The target is the putative dioxygenase RF_0617 from Rickettsia felis.

Target sequence: MKKFIFCFLCLWTLNIFAASKTYPNKLNRCKITRNIFNDYEPKVFETTNNLLRKTGRLSKFYGERILIKGKILDQNCVPVADAKVYLWQVGSGGKYPYEPLKTRVDKRRFTSKSDSSFTGSGIATTNNKGEYYFISMLPYKSSRYLRSANIRIEHPSLTTLETRLDLSDKNMCDNECGEVNPILIEPQENMPSYCFDLVLQGTTLKRY

Starting minibinder: DEERKIRIFRRIIGRFRRELKIAERMFRDYLESQITGDEIGFTLEEFLEYVRNIFRNAYEDLRDLFNQ

Here is the predicted structure of the unmutated complex.
Amino acid sequence: MKKFIFCFLCLWTLNIFAASKTYPNKLNRCKITRNIFNDYEPKVFETTNNLLRKTGRLSKFYGERILIKGKILDQNCVPVADAKVYLWQVGSGGKYPYEPLKTRVDKRRFTSKSDSSFTGSGIATTNNKGEYYFISMLPYKSSRYLRSANIRIEHPSLTTLETRLDLSDKNMCDNECGEVNPILIEPQENMPSYCFDLVLQGTTLKRY
Amino acid sequence: DEERKIRIFRRIIGRFRRELKIAERMFRDYLESQITGDEIGFTLEEFLEYVRNIFRNAYEDLRDLFNQ
Repeated sequence: MKKFIFCFLCLWTLNIFAASKTYPNKLNRCKITRNIFNDYEPKVFETTNNLLRKTGRLSKFYGERILIKGKILDQNCVPVADAKVYLWQVGSGGKYPYEPLKTRVDKRRFTSKSDSSFTGSGIATTNNKGEYYFISMLPYKSSRYLRSANIRIEHPSLTTLETRLDLSDKNMCDNECGEVNPILIEPQENMPSYCFDLVLQGTTLKRY
Repeated sequence: DEERKIRIFRRIIGRFRRELKIAERMFRDYLESQITGDEIGFTLEEFLEYVRNIFRNAYEDLRDLFNQ
């Protein structure tokens, strides 16, 4: 009788320890995203996440519409809410349609034309699930330049990340990079989505 | 692997078709601007470069697919 009670309690205790062990291991598995810096950011970012709709203009742009989306995570794979996400890229013509922040840049990479609704830059804020998205156009590709977008993520509790998104076909997704999909005016139109989960150094957990 | 390559091929052709439709809209807007005098956000040279890039990118993407 006493031996059976001790064995049952030991088995029950071992089950508790096994369950506890399972949960902590998931928090330590995210690889921090590598920094890749770019000197071509705008002097002033557009404040919306829709790069195809310049304020005060009709939506008139020439290029393939795309969705760029994903999650922002800390080094413990915890989703990061209220992170500010800055995006900047060339259009389908291969130029940045804004005034650059830095003066020592190749000015031929920029255009001052204001007739298009393409902004070339935008800002998103992550939701409670750490999700972000941008509506943009597929950037220019040549033998010299790959399709890419530049991104910077800022949060008060984390080290700022700046990197470059590879918009090649291998990074296309079928809505698997989160549940945030904007309803477009033309919902039947095929709009390629590109998915990037990005990991910042640090933790949003304040307690230890 | 064969199914993956077919999916990639469809994406390349699908993009090519969509970009051609965009080029058609650009040309239509250009013609309309000649009548109305409205400005458009591109020159004839920029339009021709866009069209050339559509074909170059499709060719390079197909070549890369066949070299996998």

All structures and binding changes here come from a prediction model, with nothing measured in the lab.

## Changes in both helices

What happens when the starting binder takes D1S, I6E, R11N and E49D together? Predicted affinity increases, and this variant becomes the incumbent, the design that further changes build on.

Only position 11, in the first helix, has a steady contact: both arginine and asparagine rest against the target's Met172. The binder's Arg15 also loses a hydrogen bond to target Tyr194. R11N is a plausible contributor, but this variant cannot separate the four changes.

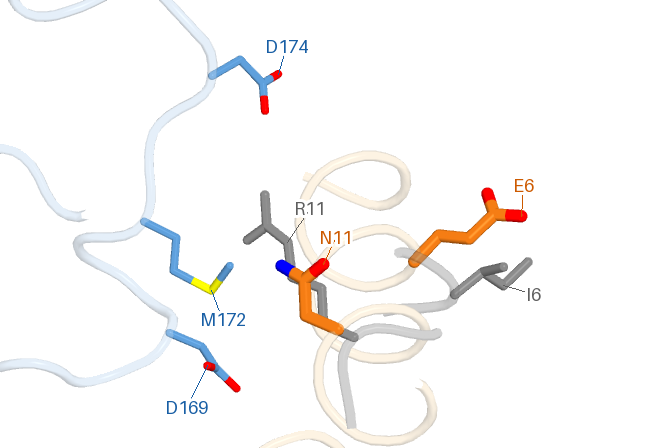
R11N and I6E with target Asp169, Met172 and Asp174, showing old side chains in gray, new ones in orange and target residues in blue. Here and below, any dashes link polar atoms that lie close in one sampled model; the discussion ignores those that don't recur across predictions.

## Two glutamates

Do E19Q in the first helix and E39D in the connecting loop make a difference? The prediction is essentially level, so the incumbent stays.

The binder's Glu19 sits near the target's negative Glu64 while forming a salt bridge with its Arg147. Neutral glutamine gives up both repulsion and attraction, which may cancel out. Either acid at position 39 only grazes the target.

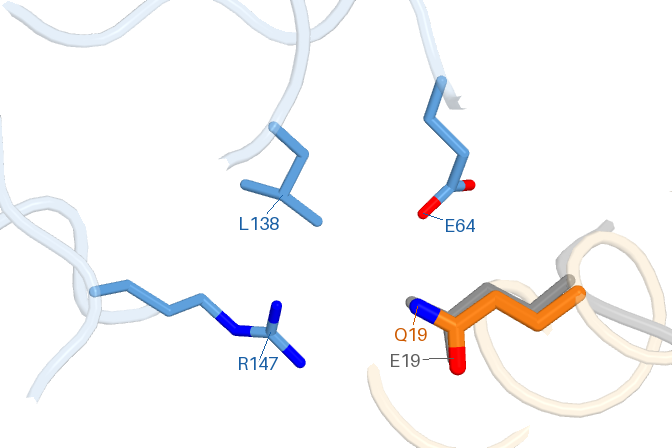
E19Q beside the target's Glu64, Leu138 and Arg147.

## Along the first helix

How does the binder fare with R4E, E32Q and I35E? It comes out far ahead in the prediction, and all three changes carry forward.

Positions 32 and 35 make no lasting contact, and the new Glu4 only brushes target Lys170. Nearby, however, binder Arg7 gains hydrogen bonds to the target backbone at Lys170 and Met172, and binder Ile8 settles against that lysine. Farther along, binder Ile22 and Arg25 let go of target Tyr62. Swapping a positive charge for a negative one near a lysine may help this end of the helix dock, though R4E is not tested alone.

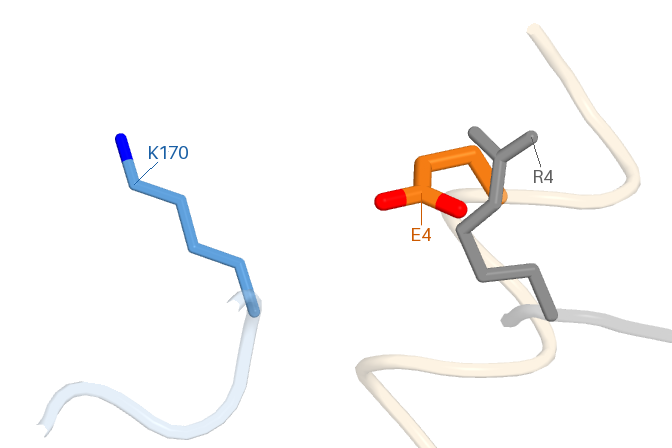
R4E next to the target's Lys170.

## Charge at position 6

What does the charge reversal E6R do? Predicted affinity hardly moves, and the incumbent keeps Glu6.

Neither side chain engages the target from this first-helix position, which probably explains the tolerance. Elsewhere, target Tyr62 trades contacts with binder Glu46 and Tyr50 for contacts with binder Asp29.

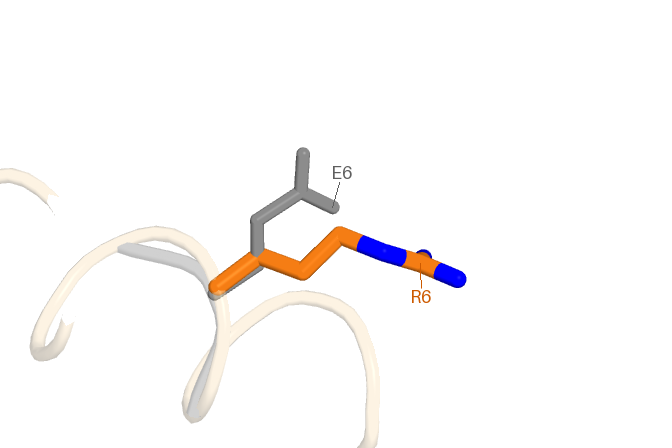
E6R, with no target residue near enough to draw.

## A ring at position 15

How does R15Y, in the middle of the first helix, compare? It brings a large predicted loss and is discarded.

The binder's Arg15 forms a salt bridge with target Asp169 and lies against target Leu138 and Arg147, despite the latter's like charge. Tyrosine offers neither the positive charge nor the flexible reach. That is a likely cause, but the model cannot place this variant reliably, so its contacts are unknown.

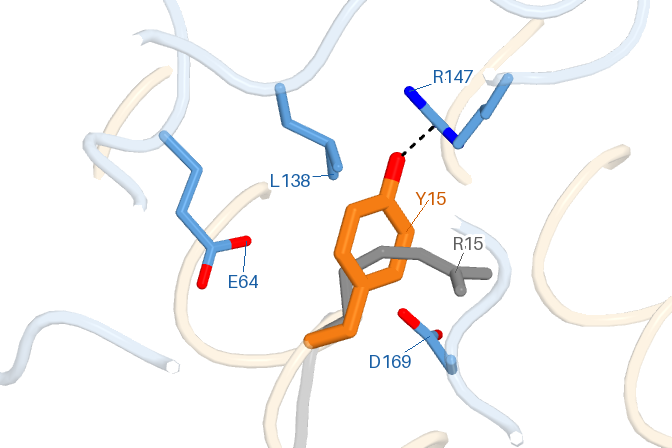
R15Y with target Glu64, Leu138, Arg147 and Asp169.

## Two hydrophobic positions

What about I8W and M26E, both in the first helix? The pair scores far below the incumbent.

Tryptophan still leans on target Lys170, and glutamate keeps methionine's contact with target Tyr62 while adding a hydrogen bond to the neighboring Gly63 backbone. Yet binder Arg7 and Asn11 lose their hydrogen bonds to the target backbone. The bulky ring may disturb them, or a charge may be costly where methionine sat.

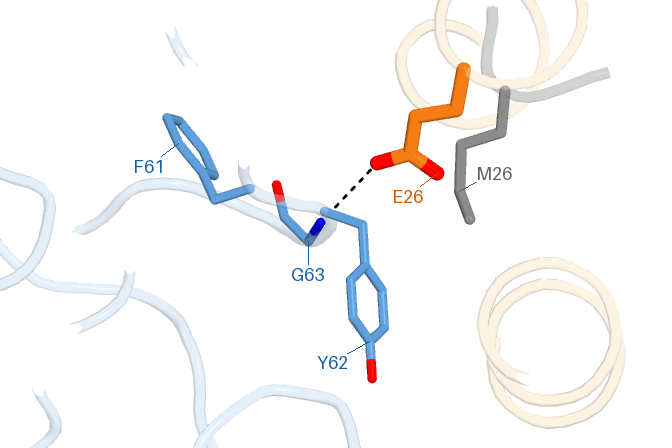
M26E beside target Phe61, Tyr62 and Gly63.

## Position 11 alone

Does it matter if N11R restores the original arginine? The predicted effect is strongly negative, so Asn11 stays.

The short asparagine hydrogen-bonds to the backbone of target Asp169. Arginine instead forms a salt bridge with target Asp174, the binder shifts, and its Arg7 and Ile8 lose their hold around target Lys170. This single change shows that Asn11 matters to the prediction, apparently by supporting its neighbors' contacts.

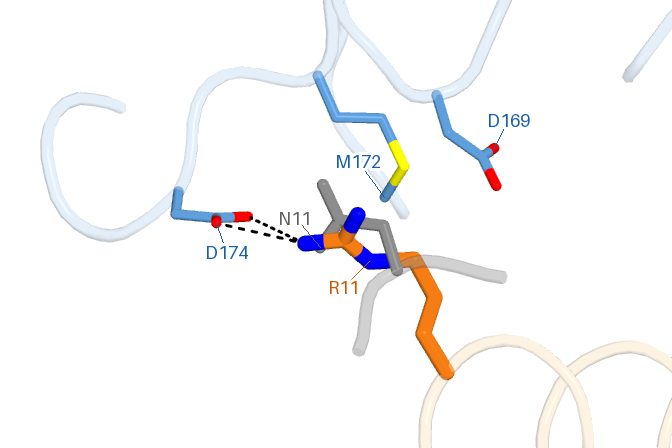
N11R among target Asp169, Met172 and Asp174.

## The connecting loop

What follows from E39D and I40P, side by side in the loop? There is a predicted gain, making this the new incumbent.

The contacts do not explain it. Position 39 loses a backbone hydrogen bond to target Lys60 and now sits near the like-charged target Asp115, while the proline has no stable partner. Proline restricts backbone motion and might steady the loop, but its effect is not isolated.

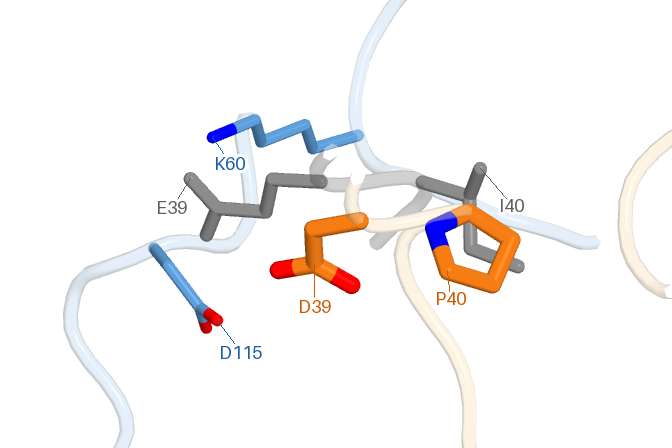
E39D and I40P with target Lys60 and Asp115.

## Glycine and glutamate

Where does N11G combined with D39E land? It falls far behind in the prediction.

Binder Glu39 recovers the backbone hydrogen bond to target Lys60. Glycine, however, loses asparagine's contacts with target Asp169 and Met172, and binder Arg7 and Ile8 lose theirs too. Since tiny glycine and long arginine both accompany this disruption, position 11 seems to call for a specific fit.

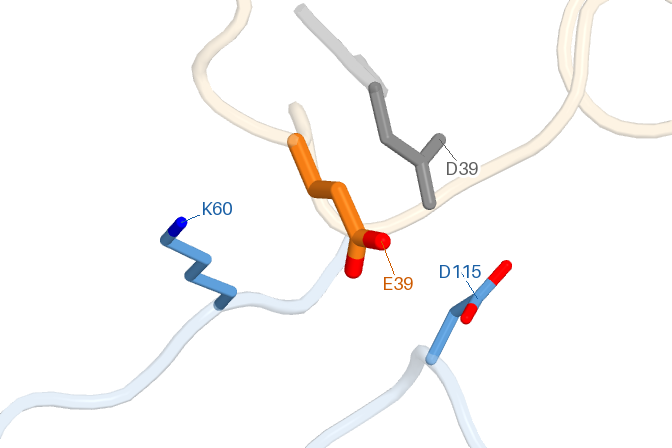
D39E near the target's Lys60 and Asp115.

## An aromatic on each helix

How do M26Y and N57W affect the design? Predicted affinity decreases sharply, and neither is kept.

The tyrosine trades methionine's packing against target Tyr62 for the adjacent Phe61. On the second helix, tryptophan lies against target Tyr140 and Arg147, where asparagine touched Lys141. Both add hydrogen bonds to the target backbone, but binder Phe42 leaves target Tyr62 and binder Arg15 leaves target Arg147. The larger rings may displace more useful packing than they supply.

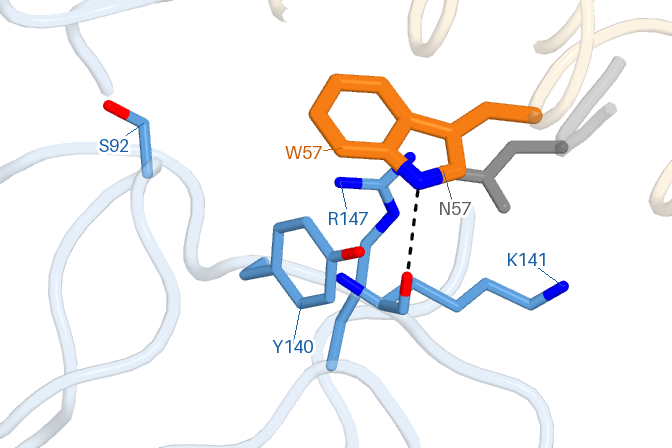
N57W with target Ser92, Tyr140, Lys141 and Arg147.

## Histidine at position 56

What is the effect of R56H in the second helix? The variant scores below the incumbent.

The binder's Arg56 donates a hydrogen bond to the backbone of target Lys141. Histidine makes no consistent contact, probably because it is too short to span the gap.

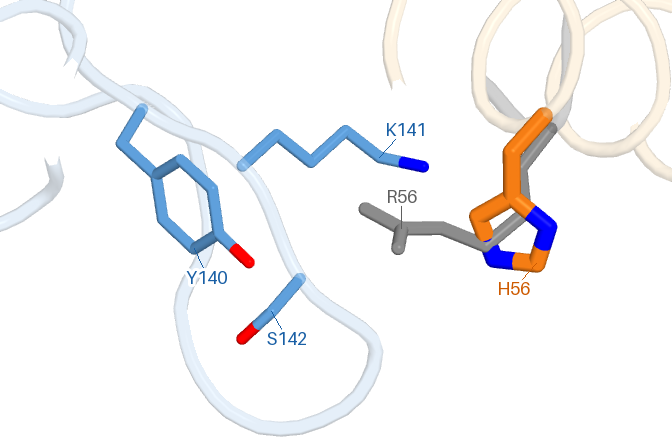
R56H opposite target Tyr140, Lys141 and Ser142.

## A second-helix pair

And if N57W is paired with E46M? The predicted effect is negative, leaving the incumbent in place.

Methionine preserves position 46's packing against target Tyr62 but cannot keep glutamate's salt bridge to target Lys113. Tryptophan contacts target Tyr140 and Lys141, and binder Arg15 again parts from target Arg147. Either change could be responsible.

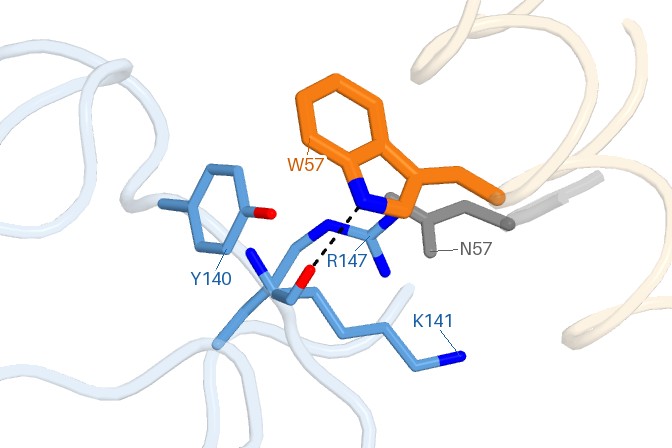
N57W alongside target Tyr140, Lys141 and Arg147.

## Redistributing charge

What do R7Q, I8D, E19G and N57E do together? They produce a large predicted loss.

The new residues at 7, 8 and 19 all sit free of the target, and binder Asn11 and Ile12 also detach from target Asp169. A fresh salt bridge from binder Glu57 to target Arg147 does not compensate. Losing the first helix's grip is a likely cause, and glycine may also weaken the helix itself.

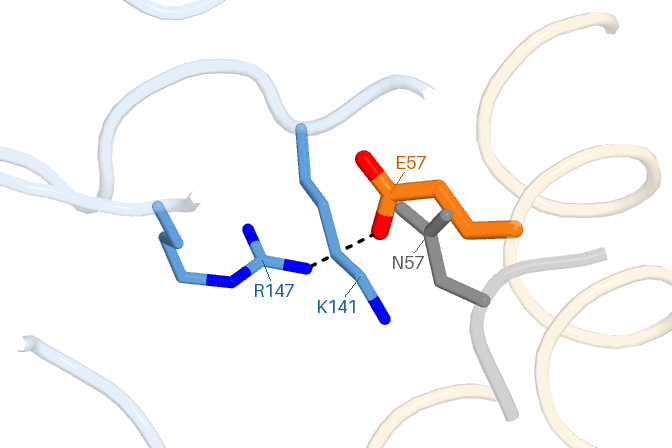
N57E with the target's Lys141 and Arg147.

## Arginine with conservative swaps

How does N11R fare alongside E19Q, T36N and I54L? This variant comes out far behind in the prediction.

Positions 36 and 54 stay off the interface, and binder Gln19 only skims it. Arginine exchanges asparagine's contacts for a hydrogen bond to target Asn175. The binder shifts and its Arg7 and Ile8 contacts break, echoing N11R alone.

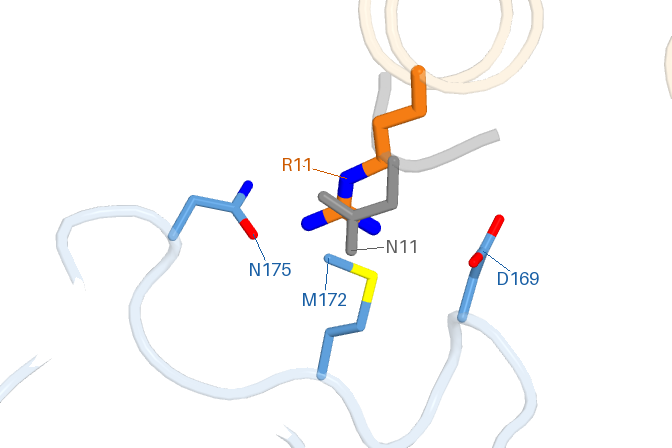
N11R with target Asp169, Met172 and Asn175.

## Tryptophan in the loop

What comes of G41W? The prediction is about even, and the change is not adopted.

Glycine scarcely reaches the target, whereas tryptophan spreads across the target's Lys60, Phe61, Tyr62 and Asp115. The extra packing brings no clear predicted benefit, perhaps because it is offset by losing glycine's backbone freedom.

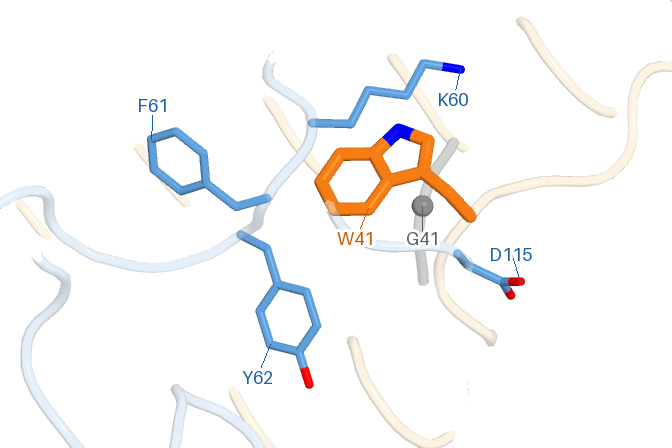
G41W against target Lys60, Phe61, Tyr62 and Asp115.

## Across the helical faces

What results from I12T, R15D, Y50M and N57R? Predicted affinity decreases steeply, and the model finds no dependable binding arrangement.

In the incumbent, these four positions touch the target around Asp169, Arg147, Tyr62 and Lys141, respectively. R15D is a natural suspect because it replaces the positive partner of target Asp169 with another acid, but the other changes may share the blame.

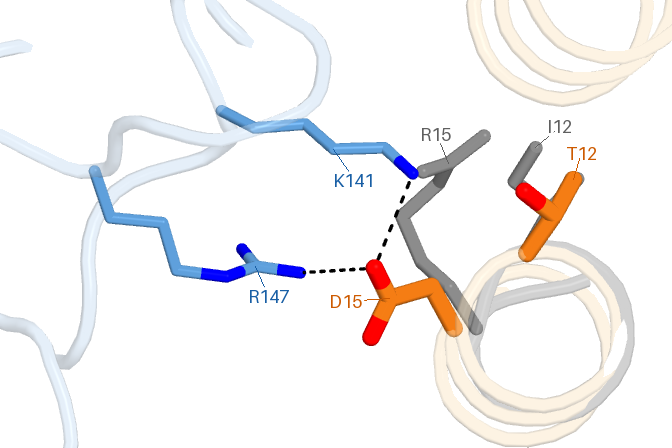
R15D and I12T with target Lys141 and Arg147, with the old binder overlaid on the new pose.

## Helix and loop together

How does the combination N11R, S33A and D39E compare? It scores far below the incumbent.

Positions 33 and 39 have little or no contact in this variant. Binder Arg11 actually retains both the hydrogen bond to the target's Asp169 backbone and the packing against its Met172. Even so, binder Arg7 and Ile8 lose their contacts, as they do whenever Asn11 is replaced. Asparagine's value therefore seems to extend beyond its own hydrogen bond to how the helix sits.

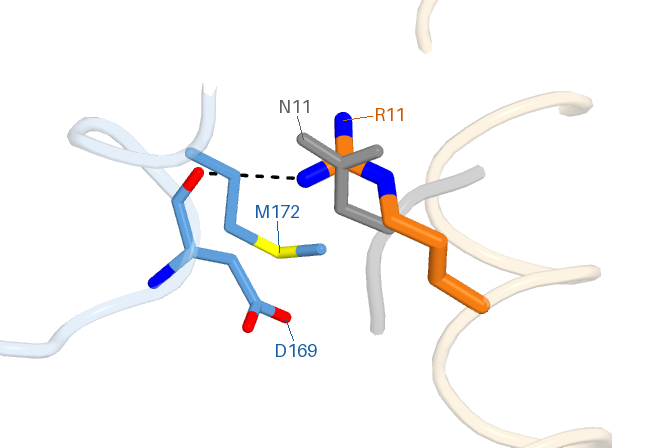
N11R beside target Asp169 and Met172.

## A hydroxyl at position 47

Does F47Y in the second helix change anything? It gives a slight predicted gain and is kept.

Neither phenylalanine nor tyrosine, with its added hydroxyl, maintains contact with the target, so the interface offers no explanation for this small difference.

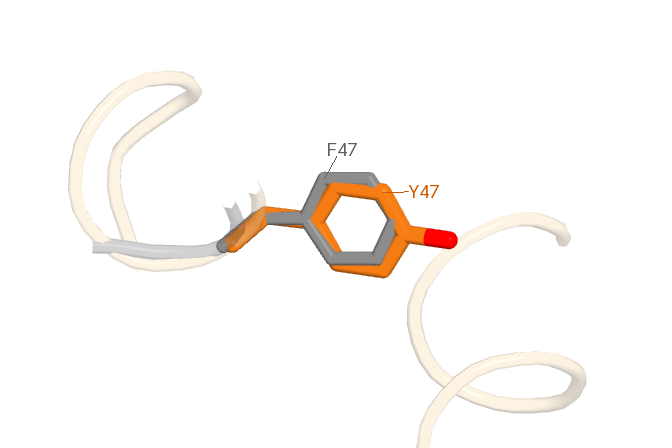
F47Y, with no target residue within drawing range.

## What the predictions favor

The F47Y variant is the best overall and comes out far ahead of the start in the prediction, with a confidently modelled interface. It carries D1S, R4E, I6E, R11N, E32Q, I35E, E39D, I40P, F47Y and E49D.

Final sequence: SEEEKERIFRNIIGRFRRELKIAERMFRDYLQSQETGDDPGFTLEEYLDYVRNIFRNAYEDLRDLFNQ

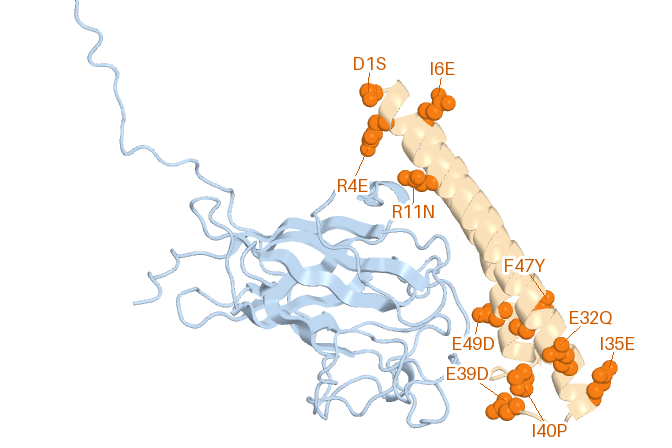
The whole final complex, with the target in pale blue, the binder in pale orange and side chains that differ from the start as orange spheres.

Above all, the predictions favor a first helix fitted closely to the target's stretch from Asp169 to Met172. On the binder, that means Arg7 and a compact Asn11 donating hydrogen bonds to the target backbone, aliphatic Ile8 and Ile12 packing beside them, and a long, positive Arg15 pairing with target Asp169. Single changes give the firmest support to Asn11 and Arg15.

Farther along, binder Arg18 pairs with target Glu64, while the binder's hydrophobic Ile22, Met26, Phe42 and Tyr50 cover the target's Tyr62 to Glu64. At the target's Lys141 loop, the favored binder residues are polar: a far-reaching Arg56, a small Asn57, and acidic Glu60 and Asp61 to meet the lysine.

The predictions argue against arginine or glycine at binder position 11, replacing Arg15, and shortening Arg56. They also give no reason to add bulky aromatics at the interface, since variants carrying them are level at best. Against this target, a new contact is expected to be worth little if it unseats the first helix.